Client: The target is Activator of Hsp90 ATPase 1 family protein, from Bacteroidota.
Target sequence: MIIRQNNYELRMPNYEFSNHPKRIEKSILIQDSPAKIWEYLTNPDLMKQWMGDPEMNIEVITDWKVGNPFGIKGFHHLQFENKGTILQFEPEKIFQYEYLSSMSNLADTPENHTMITFNLVPKAEKTELIVEAENFPSKIIYKHLEFYWNGTVTLLKNLIEKDSLQDI
Starting binder, a 63-residue minibinder: MIEEKIEEFEELMDDTLEWLVPKYERGEISKEELSYLLRLHFQFAFFGLRQVAEIEEEERRRR

Here is the predicted structure of the unmutated complex.
Amino acid sequence: MIIRQNNYELRMPNYEFSNHPKRIEKSILIQDSPAKIWEYLTNPDLMKQWMGDPEMNIEVITDWKVGNPFGIKGFHHLQFENKGTILQFEPEKIFQYEYLSSMSNLADTPENHTMITFNLVPKAEKTELIVEAENFPSKIIYKHLEFYWNGTVTLLKNLIEKDSLQDI
Amino acid sequence: MIEEKIEEFEELMDDTLEWLVPKYERGEISKEELSYLLRLHFQFAFFGLRQVAEIEEEERRRR
């Protein structure tokens, strides 16, 4: 459904003033260890396999130290950049960062940052991956992240489980 | 599943236009900025659509 605004009293699109969820949570059970999943979340060569299309030429820029930059850049006809900071980094348990994407067209201020959290919870021989996204500077950013993570957790599961079969 | 994702994709495209076209008309962004943002948003939305297609293909192969 297409919603359009033609009202003189509205100077900004409704989506910018609309309520939208403050938090996204996606979880999935993966038949592998926390260590294997952690590798896919923190090894740039593996991160490139699920973060975007190969043509995006994704570059992960970080030293994995809390308080230091966490950057994602990509380029294929178009350049994009996520500029962020690592907030938590506990191997095989939690990785959390905040960032602002060039997709937002917003100033880089704390109120515009989105926070992403990956939690790994052991469940016997499996691991639950919980992905949380919090604070969306606009409805359109919320919708993109919801759209993105709905599929990406399953893509991650499929990649990891396929790789583990080859290792065993 | 793919049909629902196509509907979500179309809504996201419409919302992106509803966000950006007024900004361009008001002079808040240039034609170049409009083009960049539209193409970037659609590129990522298309990636999300391809994810669903890949997931459904993999599910068929497991059967």
Every structure and effect discussed here is computed by a structural model, not measured: likely, but unverified.

Client: First edit: histidine in place of Trp19, on the binder's helix 1. The tryptophan packs against the target's Ser104, Asn105 and Ile140. Claim: this variant is predicted to bind better than the working design. Agree or disagree?

Consultant: Disagree; predicted binding is about equal, so Trp19 stays. His19 keeps only Ile140, while the binder's Thr16 gains a hydrogen bond to the target's His144. That new bond may offset the lost contacts.

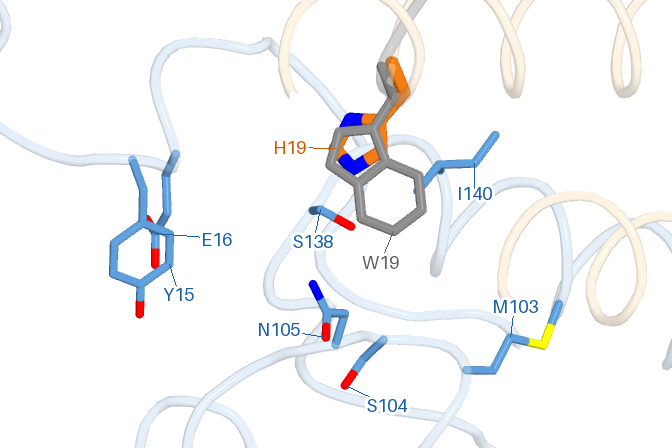
Histidine (orange) in place of Trp19 (gray), with target residues including Ser104, Asn105 and Ile140 in blue. Throughout, dashed lines are the polar contacts of just the one model drawn; the text follows the consensus of the predictions, so the two can differ.

Client: Next, proline in place of Leu12, also on helix 1. The leucine sits against the target's Ile140, Lys143, His144 and Phe147. Does the model show improved binding?

Consultant: No, predicted binding declines sharply, and Leu12 stays. The model can't place Pro12 with confidence, so its contacts are unknown. Proline generally disrupts the middle of a helix, which is the likely reason.

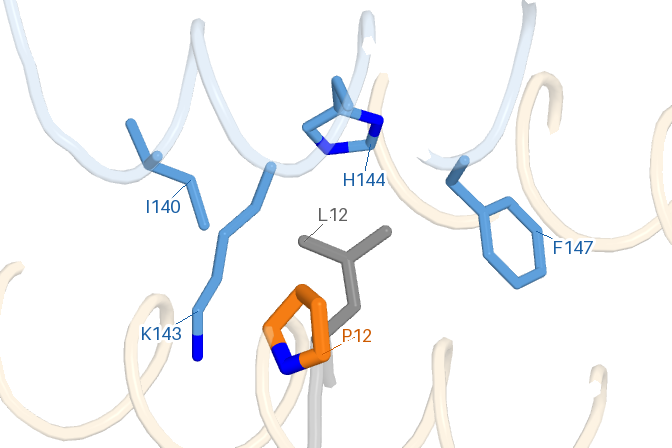
Proline in place of Leu12, laid onto the earlier design's pose, with the target's Ile140, Lys143, His144 and Phe147.

Client: Now two edits together: phenylalanine in place of Trp19 and lysine in place of Leu37. Trp19 has the contacts already described; Leu37, on helix 2, packs against the target's Met103 and Asn105. Is affinity predicted to be lost?

Consultant: Yes, a large loss is predicted, and neither edit is kept. Phe19 touches the target's Glu16 and Ile140; Lys37 keeps Asn105 but loses Met103. A charge replacing a nonpolar side chain near Met103 may hurt, but the pair can't be separated.

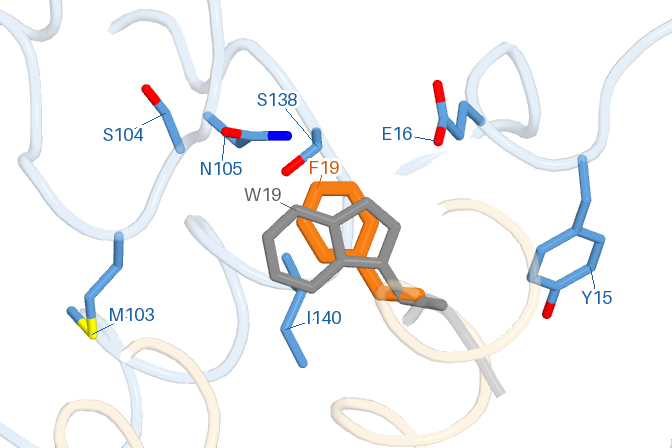
Phenylalanine in place of Trp19, with target residues including Glu16, Ser104, Asn105 and Ile140.

Client: Take position 19 alone again, with isoleucine in place of Trp19 and its contacts to Ser104, Asn105 and Ile140. In which direction does predicted affinity shift?

Consultant: Downward; affinity is expected to drop, so the tryptophan stays. Ile19 keeps Ile140, just as histidine does, yet histidine holds level. The contacts therefore don't explain the loss. Isoleucine's lack of an aromatic ring is one possible reason.

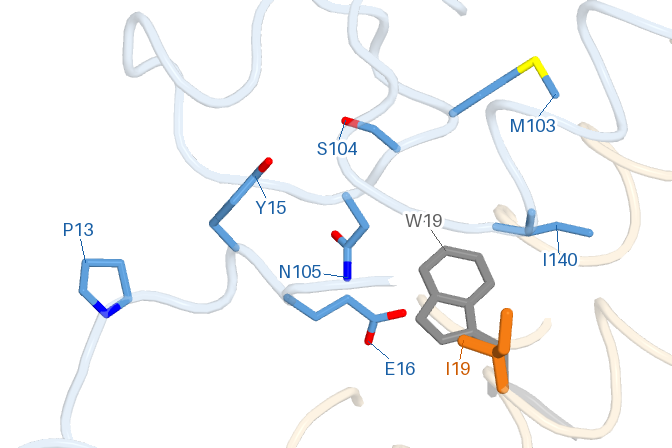
Isoleucine in place of Trp19, with target residues including Ser104, Asn105 and Ile140.

Client: Tyrosine in place of Lys5, near the start of helix 1. The lysine lies along the target's Phe147. Is predicted binding increased, decreased or unchanged?

Consultant: Increased, by prediction, and Tyr5 is carried forward. The new side chain makes only light contact with the target's Phe147 and Asn150, so the contacts explain little. An aromatic ring probably suits Phe147 better than a charged chain does.

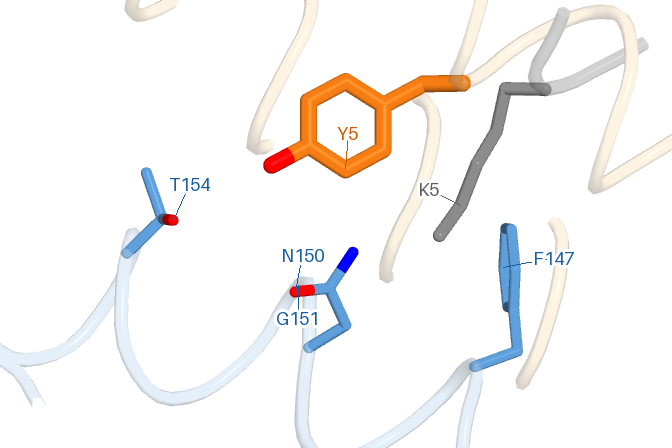
Tyrosine in place of Lys5, with the target's Phe147, Asn150, Gly151 and Thr154.

Client: Two more helix 1 edits, now on the Tyr5 design: lysine in place of Phe9 and lysine in place of Glu18. Phe9 packs against the target's Phe147; Glu18 lightly touches Tyr15. Claim: this variant is predicted to bind better. Agree or disagree?

Consultant: Disagree; it is predicted to bind far worse, and both edits are dropped. Neither lysine is placed with confidence. Putting a charge where Phe9 meets Phe147 is a plausible cause, but the edits came together, so neither can be blamed alone.

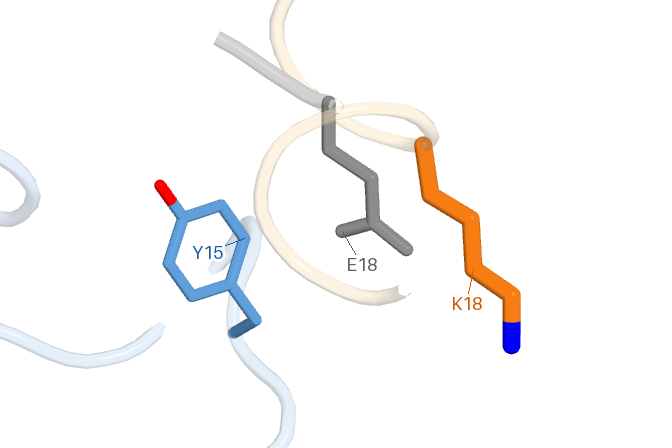
Lysine in place of Glu18, with the target's Tyr15.

Client: Phenylalanine in place of His41, on helix 2. The histidine packs against the target's Met103 and His144, and hydrogen-bonds to the backbone of Met103. Does predicted binding improve?

Consultant: Yes, improvement is predicted, and Phe41 joins Tyr5 in the working design. The hydrogen bond goes, but the ring packs on the target's Met103, Ile141 and His144. A larger nonpolar surface likely suits Met103 and Ile141.

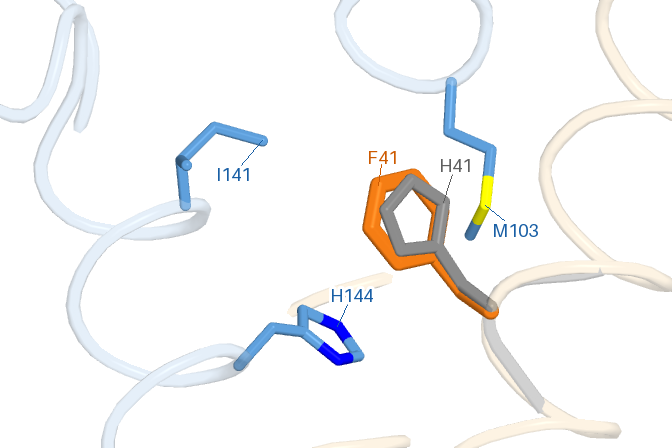
Phenylalanine in place of His41, with the target's Met103, Ile141 and His144.

Client: Serine in place of Phe47, further along helix 2. The phenylalanine packs against the target's Trp50, Gly52, Asp53 and Leu155. Does the model predict a loss of affinity?

Consultant: Yes, a large one, so Phe47 stays. Ser47 hydrogen-bonds to Asp53 but gives up the packing. Elsewhere, the binder's Tyr36 loses its hydrogen bond to the target's Ser102. A polar group replacing a nonpolar one is the likely problem.

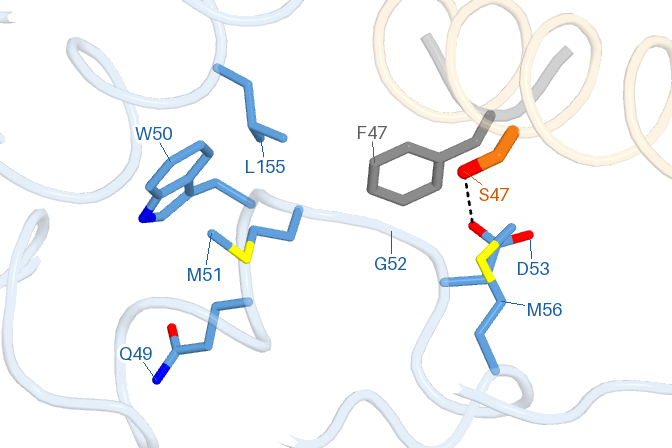
Serine in place of Phe47, with target residues including Trp50, Gly52, Asp53 and Leu155.

Client: Glutamate in place of Arg39, on helix 2. The arginine only brushes the target's His77 and Leu78. Which way does predicted affinity move?

Consultant: Neither way; affinity is likely unchanged, and Arg39 stays. Glu39 packs on Leu78. With so little contact to begin with, even a reversed charge probably matters little here.

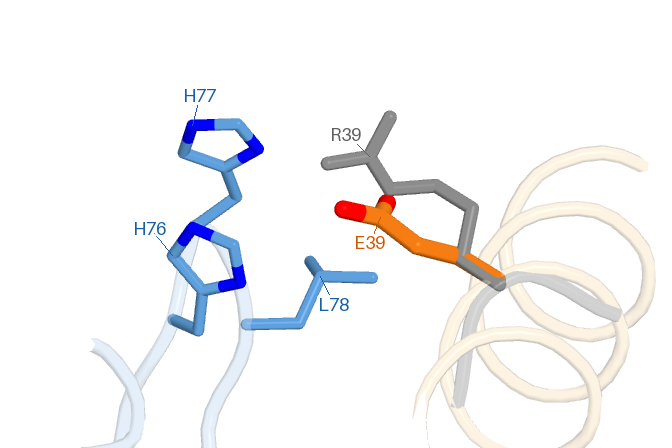
Glutamate in place of Arg39, with the target's His76, His77 and Leu78.

Client: Back to position 41: methionine in place of Phe41, which packs against the target's Met103, Ile141 and His144. Is predicted binding increased, decreased or unchanged?

Consultant: Unchanged, as far as the model can tell, so Phe41 stays. Met41 keeps Met103 and His144 but loses Ile141. Both side chains are large and nonpolar, which likely explains the tie.

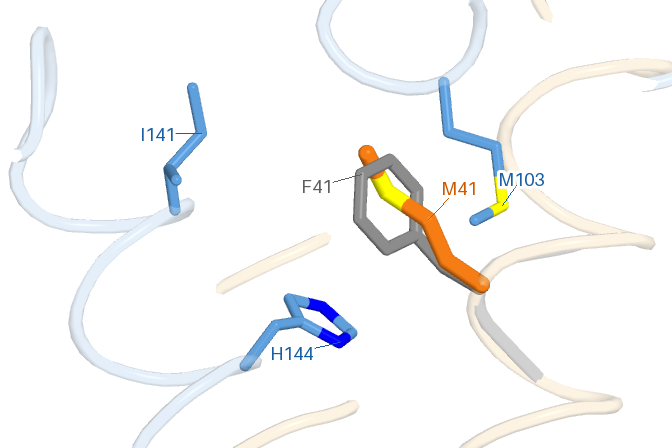
Methionine in place of Phe41, with the target's Met103, Ile141 and His144.

Client: Two helix 2 edits: arginine in place of Tyr36 and lysine in place of Gly48. Tyr36 packs against the target's Leu78 and hydrogen-bonds to Ser102 and the backbone of Gln79. Gly48 has no steady target contact. Claim: the pair is predicted to bind better. Agree or disagree?

Consultant: Agree; better binding is predicted, and both edits are carried forward. Arg36 gives up those contacts and packs on His77. Lys48 packs on the target's Tyr148 and Thr152, and hydrogen-bonds to Thr152 and the backbone of Trp50. The gain may come from Lys48's new contacts, but no variant isolates it.

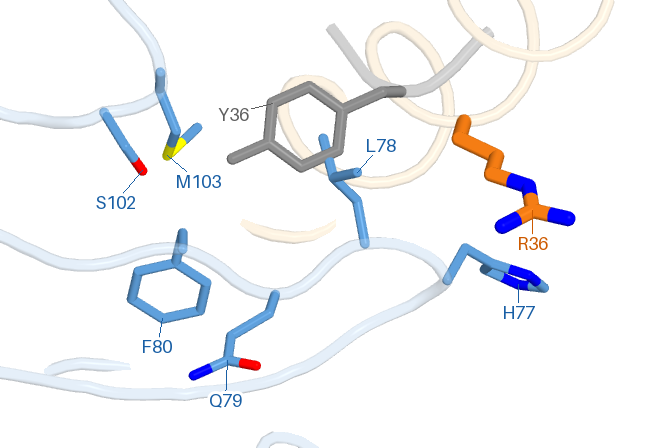
Arginine in place of Tyr36, with target residues including His77, Leu78, Gln79 and Ser102.

Client: Alanine in place of Phe47, which now packs against the target's Gly52, Asp53 and Leu155. Does this improve predicted binding?

Consultant: No, predicted binding is on a par, and Phe47 stays. Ala47 touches only Asp53. Alanine is small like serine but nonpolar, which may be why it is tolerated. The two were tried in different working designs, though, so the comparison is loose.

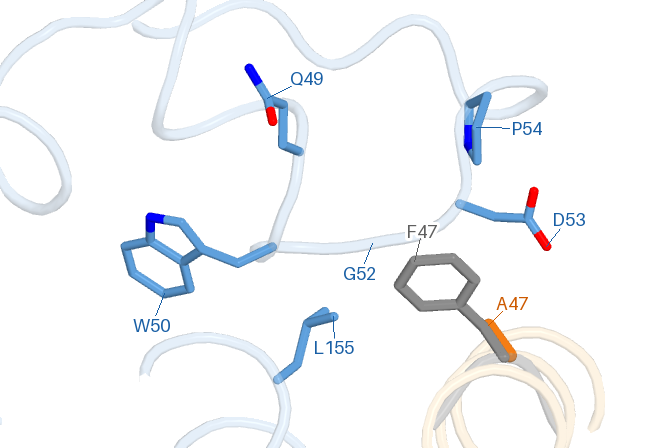
Alanine in place of Phe47, with target residues including Gly52, Asp53 and Leu155.

Client: A pair of subtle edits: isoleucine in place of Leu12 and methionine in place of Leu40. Leu12 packs against the target's Lys143, His144 and Phe147; Leu40, on helix 2, against Leu78, Phe80 and Met103. Is affinity predicted to be lost?

Consultant: Yes, some loss is predicted, and both leucines stay. Yet both new side chains keep the same target contacts. Small losses appear at the binder's Tyr5, Arg36 and Leu37, but the alanine 47 variant shows those too and holds level. The contacts don't explain this result.

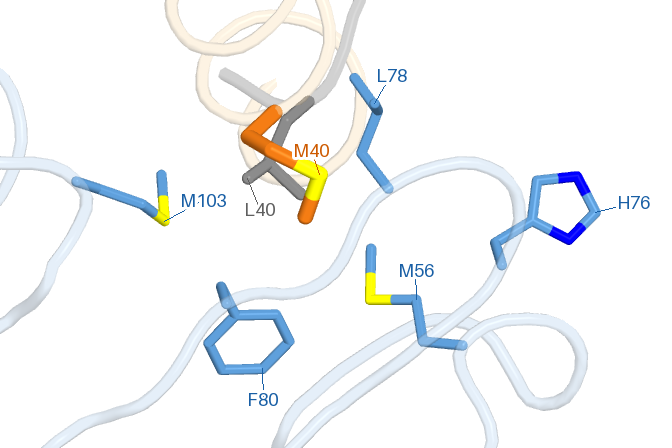
Methionine in place of Leu40, with the target's Met56, His76, Leu78, Phe80 and Met103.

Client: Threonine in place of Tyr5. The tyrosine now packs against the target's Phe147, Asn150 and Gly151, and hydrogen-bonds to the backbones of Phe147 and Gly151. Which direction for predicted affinity?

Consultant: Downward; a drop is expected, so Tyr5 stays. Thr5 touches only Phe147. Threonine is smaller and has no aromatic ring, which likely costs the rest.

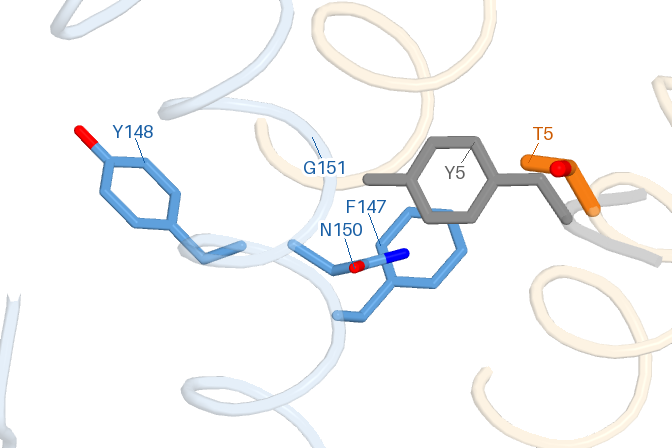
Threonine in place of Tyr5, with the target's Phe147, Tyr148, Asn150 and Gly151.

Client: Tyrosine in place of Leu40, together with valine in place of Gln43. Leu40 packs against the target's Leu78, Phe80 and Met103. Gln43 hydrogen-bonds to Asp53 and packs on Met56 and His76. Is predicted binding increased, decreased or unchanged?

Consultant: Decreased, by prediction, and neither edit is kept. Tyr40 trades Leu78 for His76; Val43 packs on His76 and His77, losing Met56 and Asp53. Valine's side chain can't hydrogen-bond to Asp53, a possible cause, but the edits aren't separated.

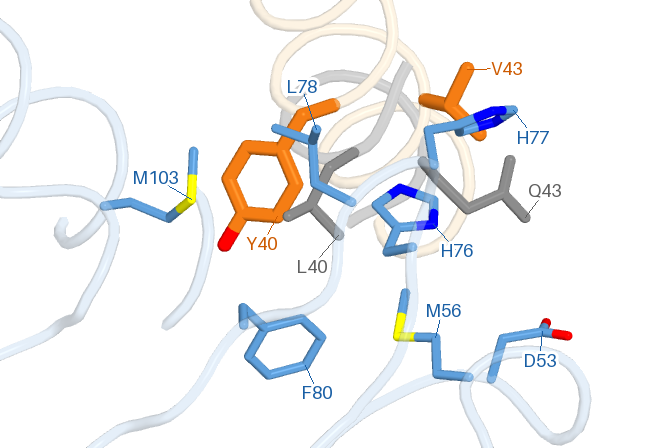
Tyrosine in place of Leu40 and valine in place of Gln43, with target residues including Asp53, His76, Leu78 and Met103.

Client: Aspartate in place of Glu8, on helix 1, with isoleucine in place of Phe44, on helix 2. Glu8 packs on the target's Phe147 with the like charge of Glu146 nearby; Phe44 packs on Met56, Phe80 and Met103. Claim: this pair is predicted to bind better. Agree or disagree?

Consultant: Disagree; it is predicted to be about equal, so the working design stands. Asp8 keeps Phe147. Ile44 swaps Phe80 for Tyr148 and keeps both methionines. Each edit preserves the character of its side chain, charged or nonpolar, which may explain the balance.

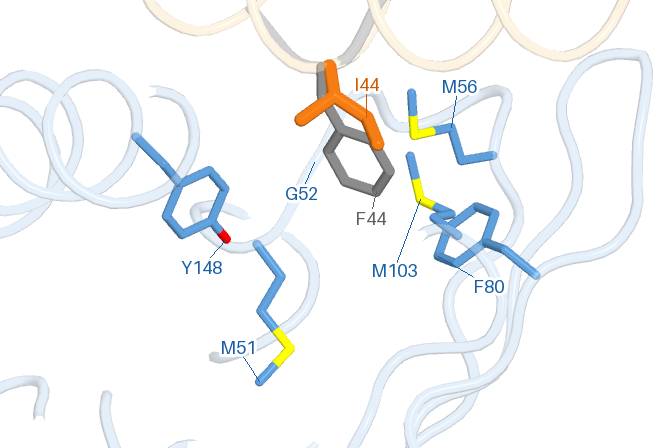
Isoleucine in place of Phe44, with target residues including Met56, Phe80, Met103 and Tyr148.

Client: Methionine in place of Leu37, which packs on the target's Leu78. Is predicted binding improved?

Consultant: No, it is predicted to be level, and Leu37 stays. Met37 just grazes Leu78, while the binder's Glu8 and Gln43 gain hydrogen bonds to the target's Asn150 and Glu55. One nonpolar chain replacing another is probably a mild change.

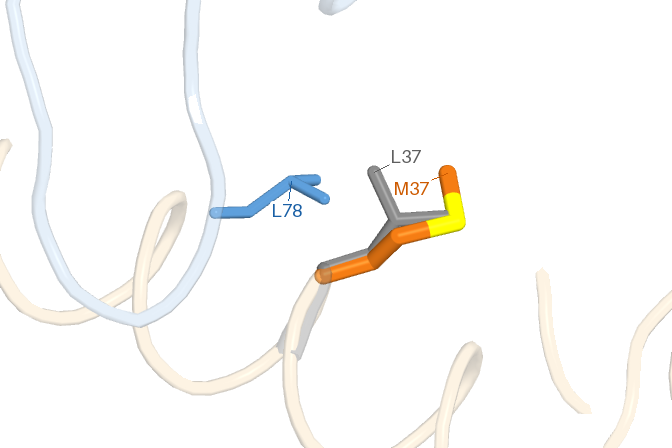
Methionine in place of Leu37, with the target's Leu78.

Client: Lysine in place of Glu8, which packs on the target's Phe147 close to the like-charged Glu146. Does the model predict lost affinity?

Consultant: No, affinity is predicted to hold, without rising, so Glu8 stays. Lys8 still packs on Phe147. Removing the like charge brings no predicted gain, so charge probably matters little at this position.

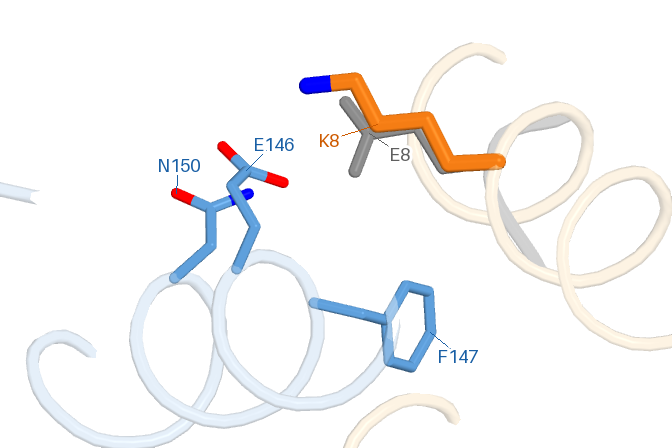
Lysine in place of Glu8, with the target's Glu146, Phe147 and Asn150.

Client: Leucine in place of Arg50, on helix 2, where the arginine forms a salt bridge with the target's Asp53. Which way should predicted affinity go?

Consultant: Neither way; it is likely unchanged, and Arg50 stays. Leu50 has no steady target contact, though the binder's Phe47 gains Pro54. The salt bridge probably contributes little overall.

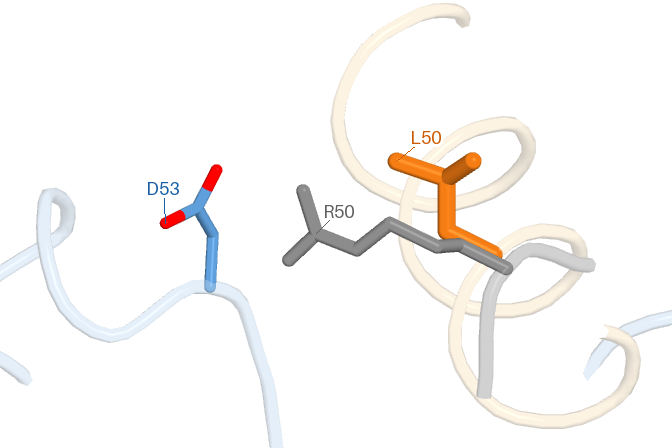
Leucine in place of Arg50, with the target's Asp53.

Client: Which design is best overall?

Consultant: The working design with Tyr5, Arg36, Phe41 and Lys48, predicted to bind far better than the start.
Final binder sequence: MIEEYIEEFEELMDDTLEWLVPKYERGEISKEELSRLLRLFFQFAFFKLRQVAEIEEEERRRR

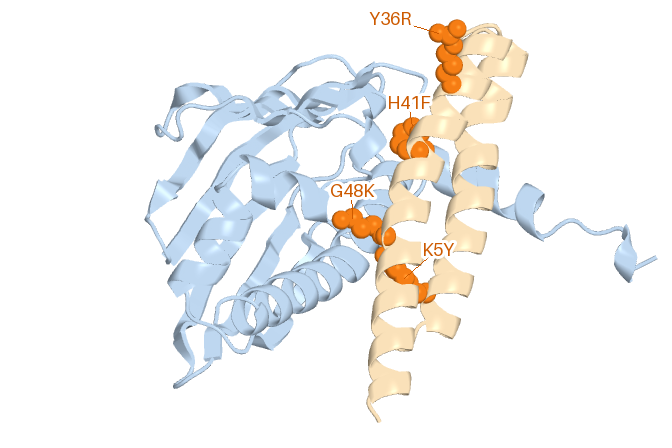
The whole final complex, target pale blue and binder pale orange, with the side chains that differ from the start as orange spheres.

Client: What does this target want from a binder?

Consultant: The predictions favor two helices with nonpolar side chains facing the target. On helix 1, they favor an aromatic at 5, beside Phe147, and leucine at 12; proline there is predicted to be very costly. Phe9 also meets Phe147, though its replacement was tested only alongside another edit. At 19, tryptophan or histidine is favored over isoleucine.

On helix 2, position 41 favors a large nonpolar chain, phenylalanine or methionine, against Met103. Position 47 accepts phenylalanine or alanine, but serine is best avoided. Leu40 and Gln43 look worth keeping, and lysine at 37 looks risky, though those warnings rest on paired edits. Lys48 with Arg36 is favored as a pair.

Positions 8, 39 and 50 look tolerant, even of changed charge, so they are expected to offer little leverage.